# Reading the interface of a minibinder against a Bacillus peroxiredoxin

The starting design is a 74-residue minibinder that lays its second and third helices, plus the following loop, against a thioredoxin-dependent peroxiredoxin from Bacillus. Every structure and binding effect described here is predicted by computation, not measured.

Target: MPNNKNKEVENTLIEQDGDTFSVLSTFKEKLLTFKGKNIILYFYPRNFTSGCTKLACNFRDYSSEFVDLDTIIIGISPDSALSHQEFIQSYKLPYILIEDESMKIADMYGAVVEADDRKKIIRKTIFINRDGEIVQEWIYDDVDGHVEEILHLIKNYK

Starting binder: SLRERVAAMSPEEKLAFFIEAIRKLDEMKARGEIDAYEYAYLLQNAFDIAFNGGAPMTEEEREDMYAFLEEILQ

Co-folded model of the target and the binder:
């Protein structure tokens, strides 16, 4: 029985650090479903901005090549599930987007910075190999050529 | 129905359900029954059904997806 499905926000998040472990454990369990496949996790700040949209569409345009390389694409942002559904529908994104409203997943993978007394998500991509090991990380502002660079790396990896 | 069965699944059962969906989709792609684009779309929809997130489907599309999953997971 889930112990905190309802979250949490109303429940004084500072006092709920124990729930941080539970959230991370659930995310790791979902990643285990892809054991034997490569995973590209990409963190981005917000749906529908021009740069994030360009990035998402670039991943979409190469989705068949990722599939043929046994590679799962997962996008992660703090946007709501409803916003993710709109983003997917508007741009026909054929991969998984995960809501990380608390930014706990992003924080675990080093995709959070503090600016102006607020946490912000930076663009970060992580290549995880078939054995669950992090092989490469990218932190970037310019999205041009990024997805092609990832594909080049995966094609030449082992 | 599969919809009712999935709704009653424990977290562990949902993980096992999704793992089996992946295995079947892999087999179908290897046999040429679906291409890489279809694979990505079906995987996204299976994830949504298992974990209630990700894919915006009309009710008709969702019914079609449940029928598909019921067939391939038998």

On binder helix 2, Leu15, Phe18, Ile19 and Ile22 cover the patch around target Thr33 and Phe34, while Asp26 and Lys29 form salt bridges to target Lys37 and Asp68. Helix 3 runs from target Ser64 and Val67 past Pro94, Tyr95 and Ile96 to Lys30. The loop meets the target helix bearing Gln85 and Ile88.

Each mutant is built on the running best and compared with it.

## Lys29→Gln

Lys29→Gln underperforms the start by a wide margin in silico. The lysine lies against target Val67 and pairs with Asp68. Neutral glutamine cannot form that salt bridge, a plausible cause, though the mutant cannot be placed reliably on the target.

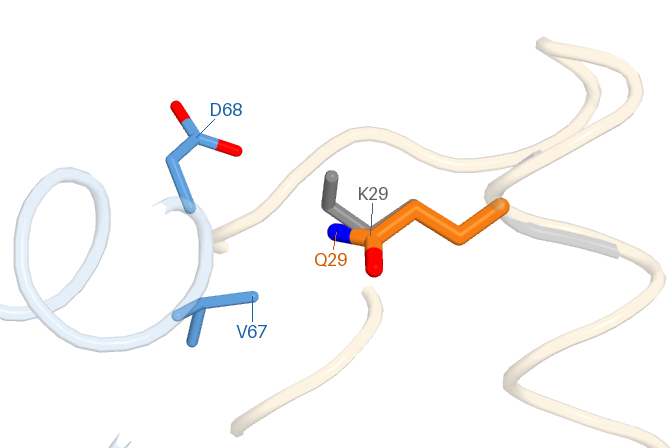
Lys29→Gln overlaid on the earlier pose, with the old side chain gray, the new one orange, and target Val67 and Asp68 blue. Here and below, any dashes link polar atoms that lie close in one sampled model; the text follows the consensus of the predictions, so the two can differ.

## Gln44→His

With Gln44→His, the binder badly underperforms in silico. Glutamine on helix 3 hydrogen-bonds to the backbone of target Leu93 and Tyr95. Histidine bonds to the target's Leu97 backbone instead and touches Ile88, Tyr95 and Ile96. Its rigid ring may fit less comfortably than the flexible amide.

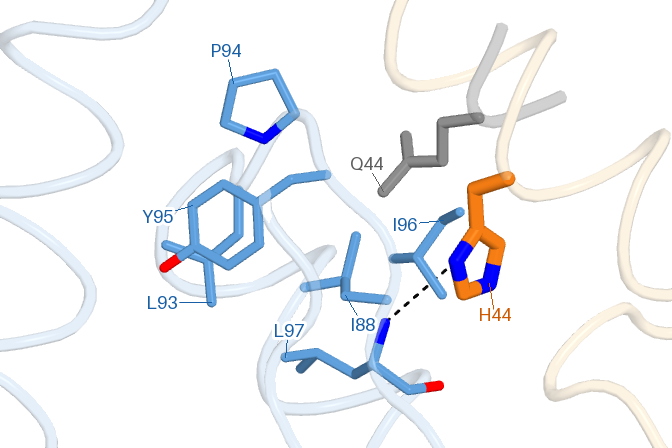
Gln44→His beside target Ile88 and Leu93 through Leu97.

## Ala40→Ser and Phe47→Ile

Together, Ala40→Ser and Phe47→Ile underperform heavily in silico. The alanine only grazes target Val67 and Pro94, and the phenylalanine rests on target Ile96. Added polarity or the missing ring could weaken helix 3's nonpolar face, but the mutant's placement is uncertain and the edits cannot be separated.

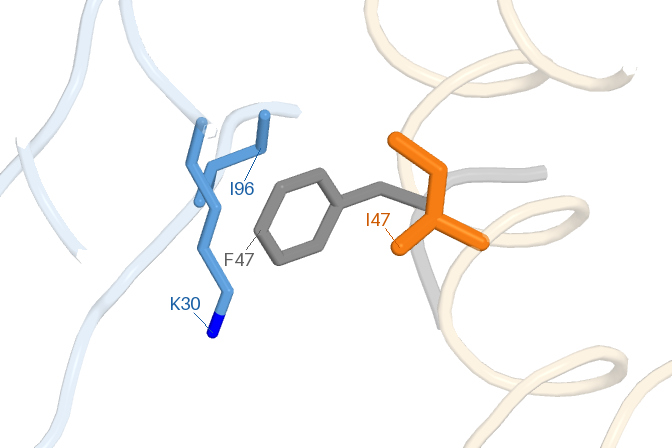
Phe47→Ile overlaid on the earlier pose, near target Lys30 and Ile96.

## Pro56→Tyr

Pro56→Tyr outperforms the start in silico and becomes the running best. Proline in the binder loop touches target Gln85 and Ile88. Tyrosine keeps both, reaches target His84, and hydrogen-bonds to Glu99 and the Leu97 backbone. A ring tipped with a hydroxyl seems well suited to spanning this helix and strand. Binder Tyr41 also gains contacts with target Lys92 and Pro94.

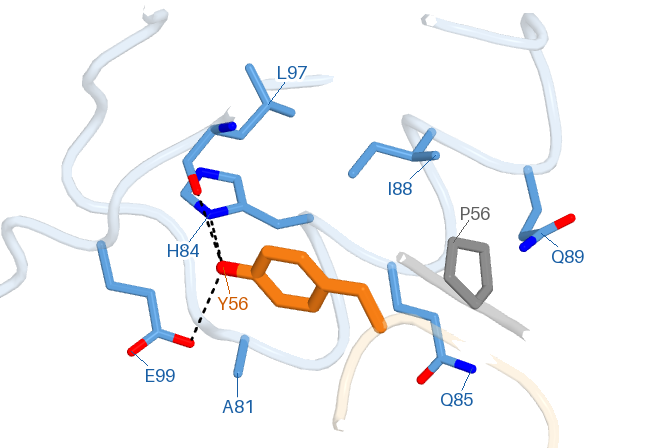
Pro56→Tyr among target His84, Gln85, Ile88, Leu97 and Glu99.

## Tyr37→Asn and Gln44→Leu

The mutant combining Tyr37→Asn and Gln44→Leu greatly underperforms in silico. Binder Tyr37 merely brushes target Ser64, whereas Gln44 makes backbone hydrogen bonds that a leucine side chain cannot. A branched group may sit poorly there, although no dependable complex emerges and either edit could be responsible.

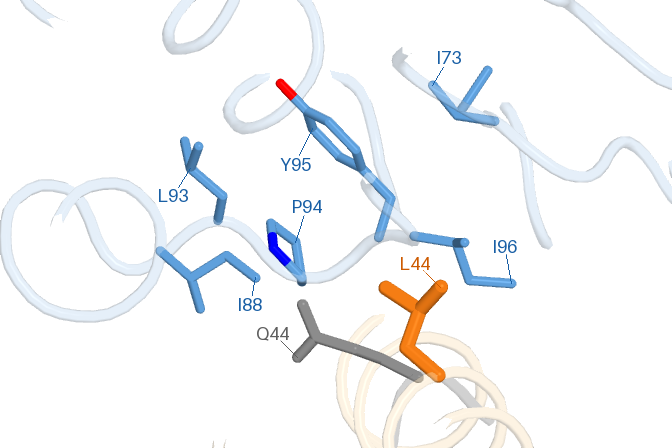
Gln44→Leu overlaid on the earlier pose, near target Leu93, Pro94 and Tyr95.

## Tyr39→Asp

In silico, Tyr39→Asp severely underperforms the running best. This helix 3 tyrosine leans on target Val67 and hydrogen-bonds to Lys37. The mutant's position is unresolved, but a short carboxylate is probably poor cover for valine.

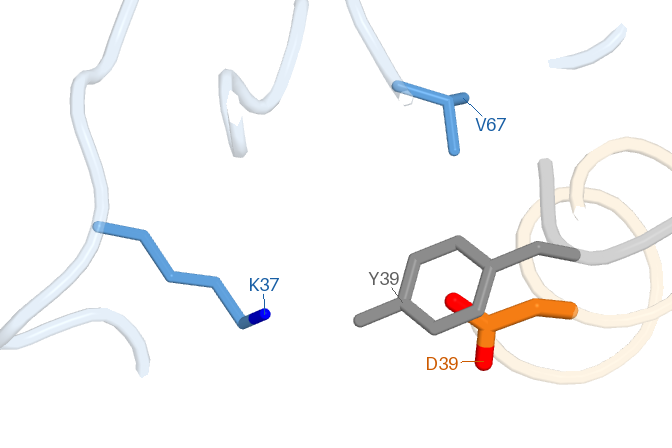
Tyr39→Asp with target Lys37 and Val67.

## Tyr39→Ile

Tyr39→Ile also underperforms sharply in silico, with no trustworthy binding geometry. Isoleucine could in principle cover target Val67, but it lacks tyrosine's reach and a hydroxyl for target Lys37. Hydrophobicity alone appears insufficient.

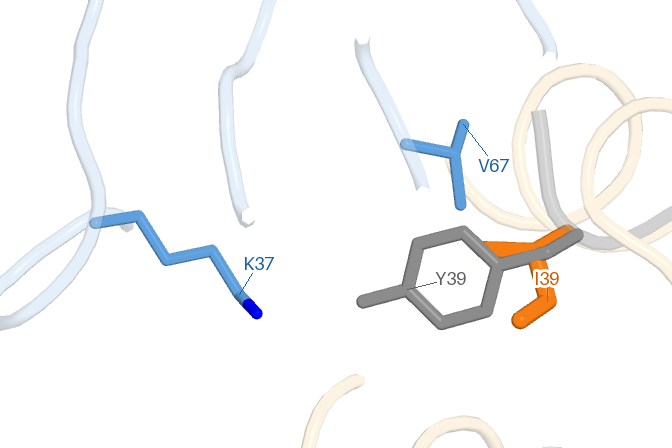
Tyr39→Ile overlaid on the earlier pose, beside target Lys37 and Val67.

## Met57→Tyr

Met57→Tyr outperforms the running best in silico and is carried forward. Methionine has no consistent partner, whereas tyrosine lies against target Ile88 and Gln89 and bonds through its own backbone to Gln85. Binder Tyr56 meanwhile trades its contact with target Gln85 for one with Leu97. The second ring likely broadens the loop's hold on this helix.

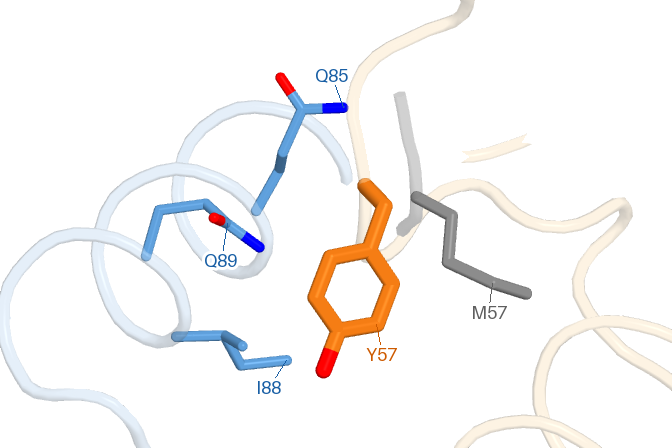
Met57→Tyr against target Gln85, Ile88 and Gln89.

## Tyr39→Lys

The Tyr39→Lys mutant underperforms by a long way in silico and cannot be positioned with confidence. A flexible cation replaces the ring on target Val67, possibly losing packing while being repelled by target Lys37.

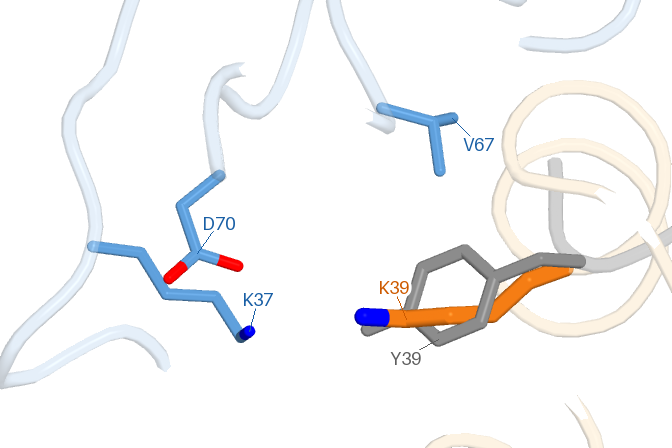
Tyr39→Lys overlaid on the earlier pose, near target Lys37, Val67 and Asp70.

## Asp26→Trp

Asp26→Trp makes the design underperform drastically in silico. Aspartate on helix 2 pairs with target Lys37, which a bulky, uncharged indole cannot do. Without a reliable structure, lost charge and crowding both remain possible explanations.

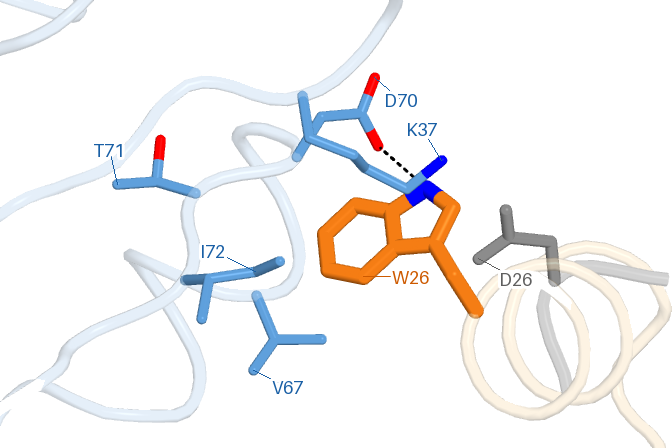
Asp26→Trp near target Lys37, Val67, Asp70 and Ile72.

## Phe18→Leu

Phe18→Leu underperforms in silico, though less steeply. Leucine still touches target Thr33 and Phe34, and binder Leu43 joins it on Phe34, but the smaller side chain may fill the patch less well. Farther off, binder Tyr56 loses its packing against target Leu97, and binder Tyr57 its bond to target Gln85.

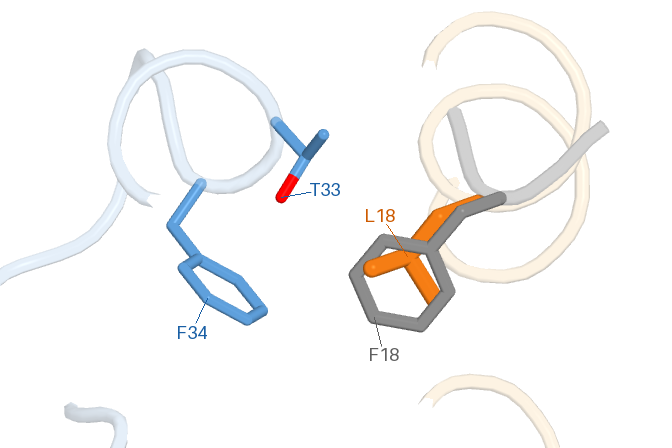
Phe18→Leu against target Thr33 and Phe34.

## Ile22→Met and Ala36→Val

Ile22→Met with Ala36→Val roughly matches the running best in silico, and neither is kept. Methionine retains target Thr33 and Phe34 and adds Lys37, while valine, like alanine, sits on target Ser64 and Val67. Binder Tyr37 and Phe47 gain packing, but binder Lys29 loses its salt bridge, so the changes may cancel.

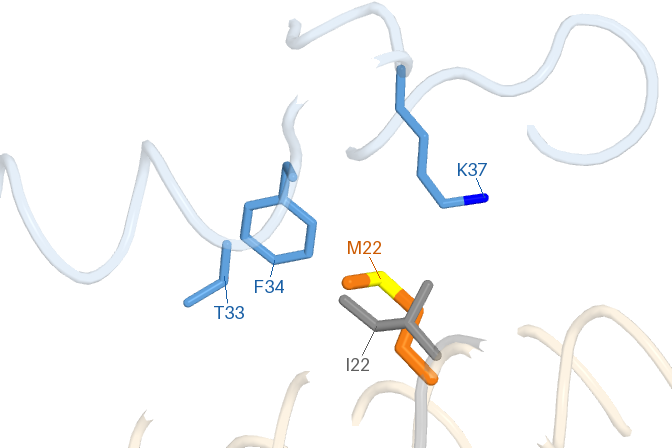
Ile22→Met with target Thr33, Phe34 and Lys37.

## Gln44→Ile and Tyr57→Thr

Pairing Gln44→Ile with Tyr57→Thr gives a mutant that strongly underperforms in silico. Isoleucine touches target Pro94, Tyr95 and Ile96 without glutamine's hydrogen bonds. Threonine gives up tyrosine's hold on target Gln85, Ile88 and Gln89, and binder Ala55 and Tyr56 also shed hydrogen bonds. Both sites could contribute.

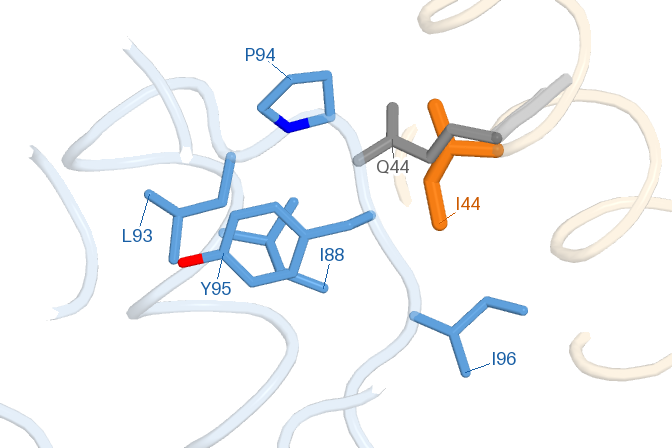
Gln44→Ile beside target Ile88 and Leu93 through Ile96.

## Tyr39→Glu

Tyr39→Glu underperforms by a large margin in silico, leaving the binder's placement in doubt. Glutamate might attract target Lys37, but that apparently cannot replace the ring on target Val67. Acidic, basic and aliphatic replacements all suggest that tyrosine's shape matters.

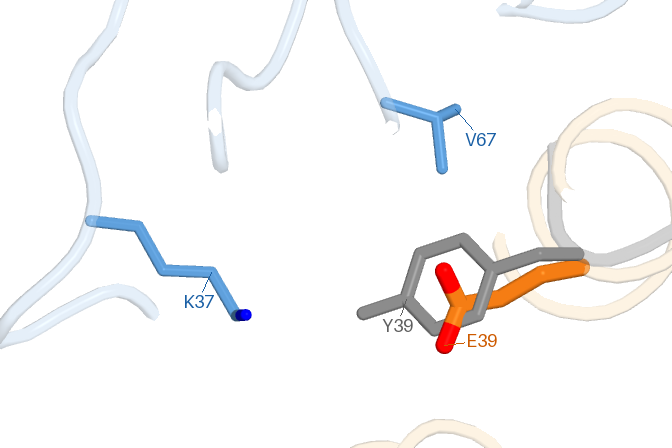
Tyr39→Glu overlaid on the earlier pose, beside target Lys37 and Val67.

## Tyr37→Gly and Gln44→Ala

With Tyr37→Gly and Gln44→Ala, the binder outperforms the running best in silico, and both edits are kept. Position 37 still only skims target Ser64. Alanine touches target Tyr95 and forfeits glutamine's backbone bonds, so those are evidently dispensable here.

Binder Phe47 gains target Phe34, and binder Tyr56 gains target Ala81 and His84 while losing its bond to Leu97. Binder Tyr41 lets go of target Lys92 and Pro94. A small residue at 44 may let helix 3 settle in a way that histidine, leucine and isoleucine do not, but neither edit is tested alone.

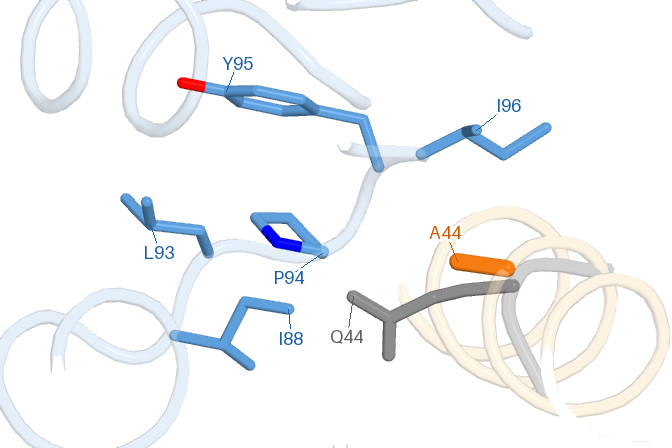
Gln44→Ala beside target Ile88 and Leu93 through Ile96.

## Ile22→Gln

Ile22→Gln comes out about level in silico and is not adopted. Isoleucine rests on target Thr33 and Phe34; glutamine keeps Phe34 and hydrogen-bonds to Lys37 and the Thr33 backbone. Binder Tyr39 also bonds to that lysine. These polar contacts may offset the lost nonpolar surface.

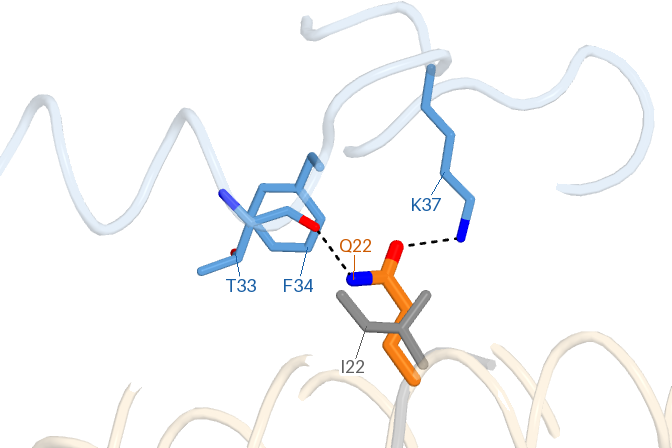
Ile22→Gln with target Thr33, Phe34 and Lys37.

## Phe18→Tyr

Performance in silico is essentially unchanged by Phe18→Tyr, so phenylalanine stays. Both rings cover target Thr33 and Phe34. Alongside the leucine result, this suggests that the ring matters and the hydroxyl adds little.

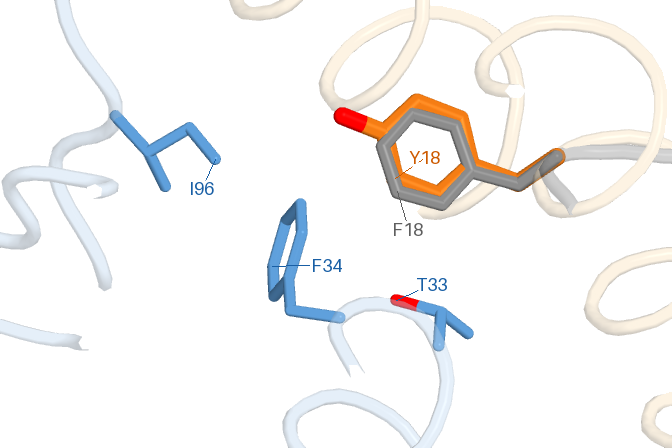
Phe18→Tyr near target Thr33, Phe34 and Ile96.

## Ala55→Ile

Ala55→Ile performs on a par with the running best in silico and is left out. A glancing contact with target Gln85 becomes a hydrogen bond from the binder backbone, while binder Tyr56 swaps target Leu97 for Gln85. The larger side chain itself finds no partner, which may explain the tie.

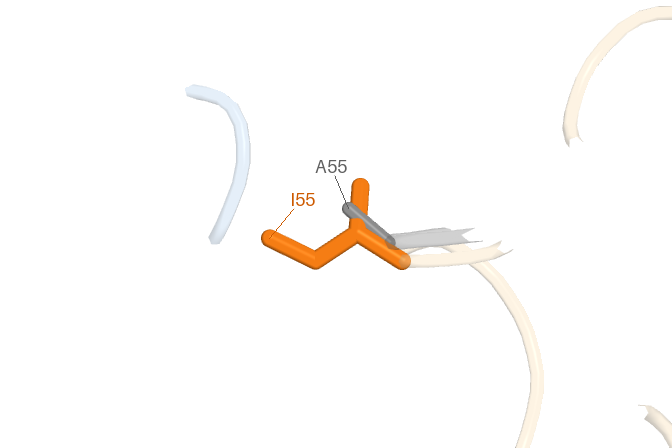
Ala55→Ile, with no target residue close enough to draw.

## Tyr39→Leu and Phe47→Leu

Tyr39→Leu plus Phe47→Leu greatly underperforms in silico. Binder Leu39 still meets target Val67, but binder Leu47 keeps only target Phe34 and Ile96, losing Lys30 and Ile98. Binder Leu15 and Phe18 lose their packing, and binder Asp26 approaches the like-charged target Asp70. New contacts from binder Ala44 and Phe51 apparently cannot compensate, and the blame cannot be assigned to one edit.

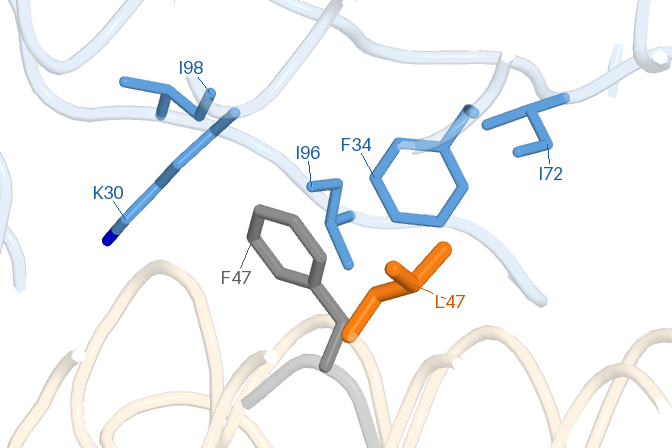
Phe47→Leu among target Lys30, Phe34, Ile72, Ile96 and Ile98.

## The final design and what the target wants

The overall best carries Tyr37→Gly, Gln44→Ala, Pro56→Tyr and Met57→Tyr. It far outperforms the start in silico, with a confidently predicted interface.

Final binder: SLRERVAAMSPEEKLAFFIEAIRKLDEMKARGEIDAGEYAYLLANAFDIAFNGGAYYTEEEREDMYAFLEEILQ

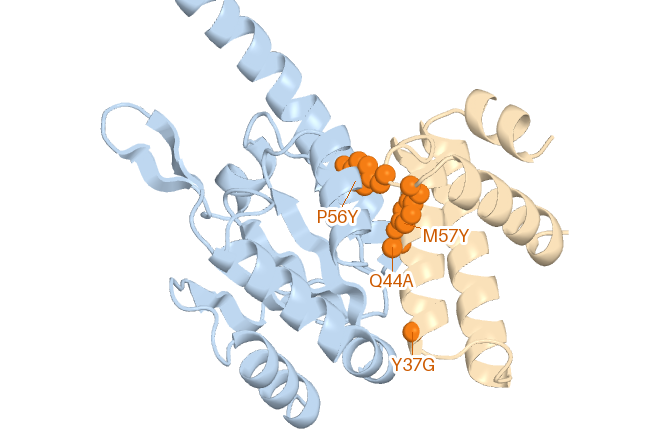
The final complex, with the target pale blue, the binder pale orange and side chains that differ from the start as orange spheres.

The predictions favor aromatic side chains across the binder's face: Phe or Tyr at 18 over target Thr33 and Phe34, Tyr at 39 on target Val67, and tyrosines at 56 and 57 around target Ile88, where they add hydrogen bonds. Phe at 47, spanning target Lys30, Phe34, Ile96 and Ile98, and Ala at 44 also look preferred, though their evidence comes from paired edits. Binder Asp26 and Lys29 supply the favored charges opposite target Lys37 and Asp68.

Binder positions 22, 36 and 55 tolerate the replacements tried. For predicted affinity, avoid exchanging the key rings for aliphatic or charged groups, neutralizing the salt-bridging residues, or putting a ring or branched side chain at 44.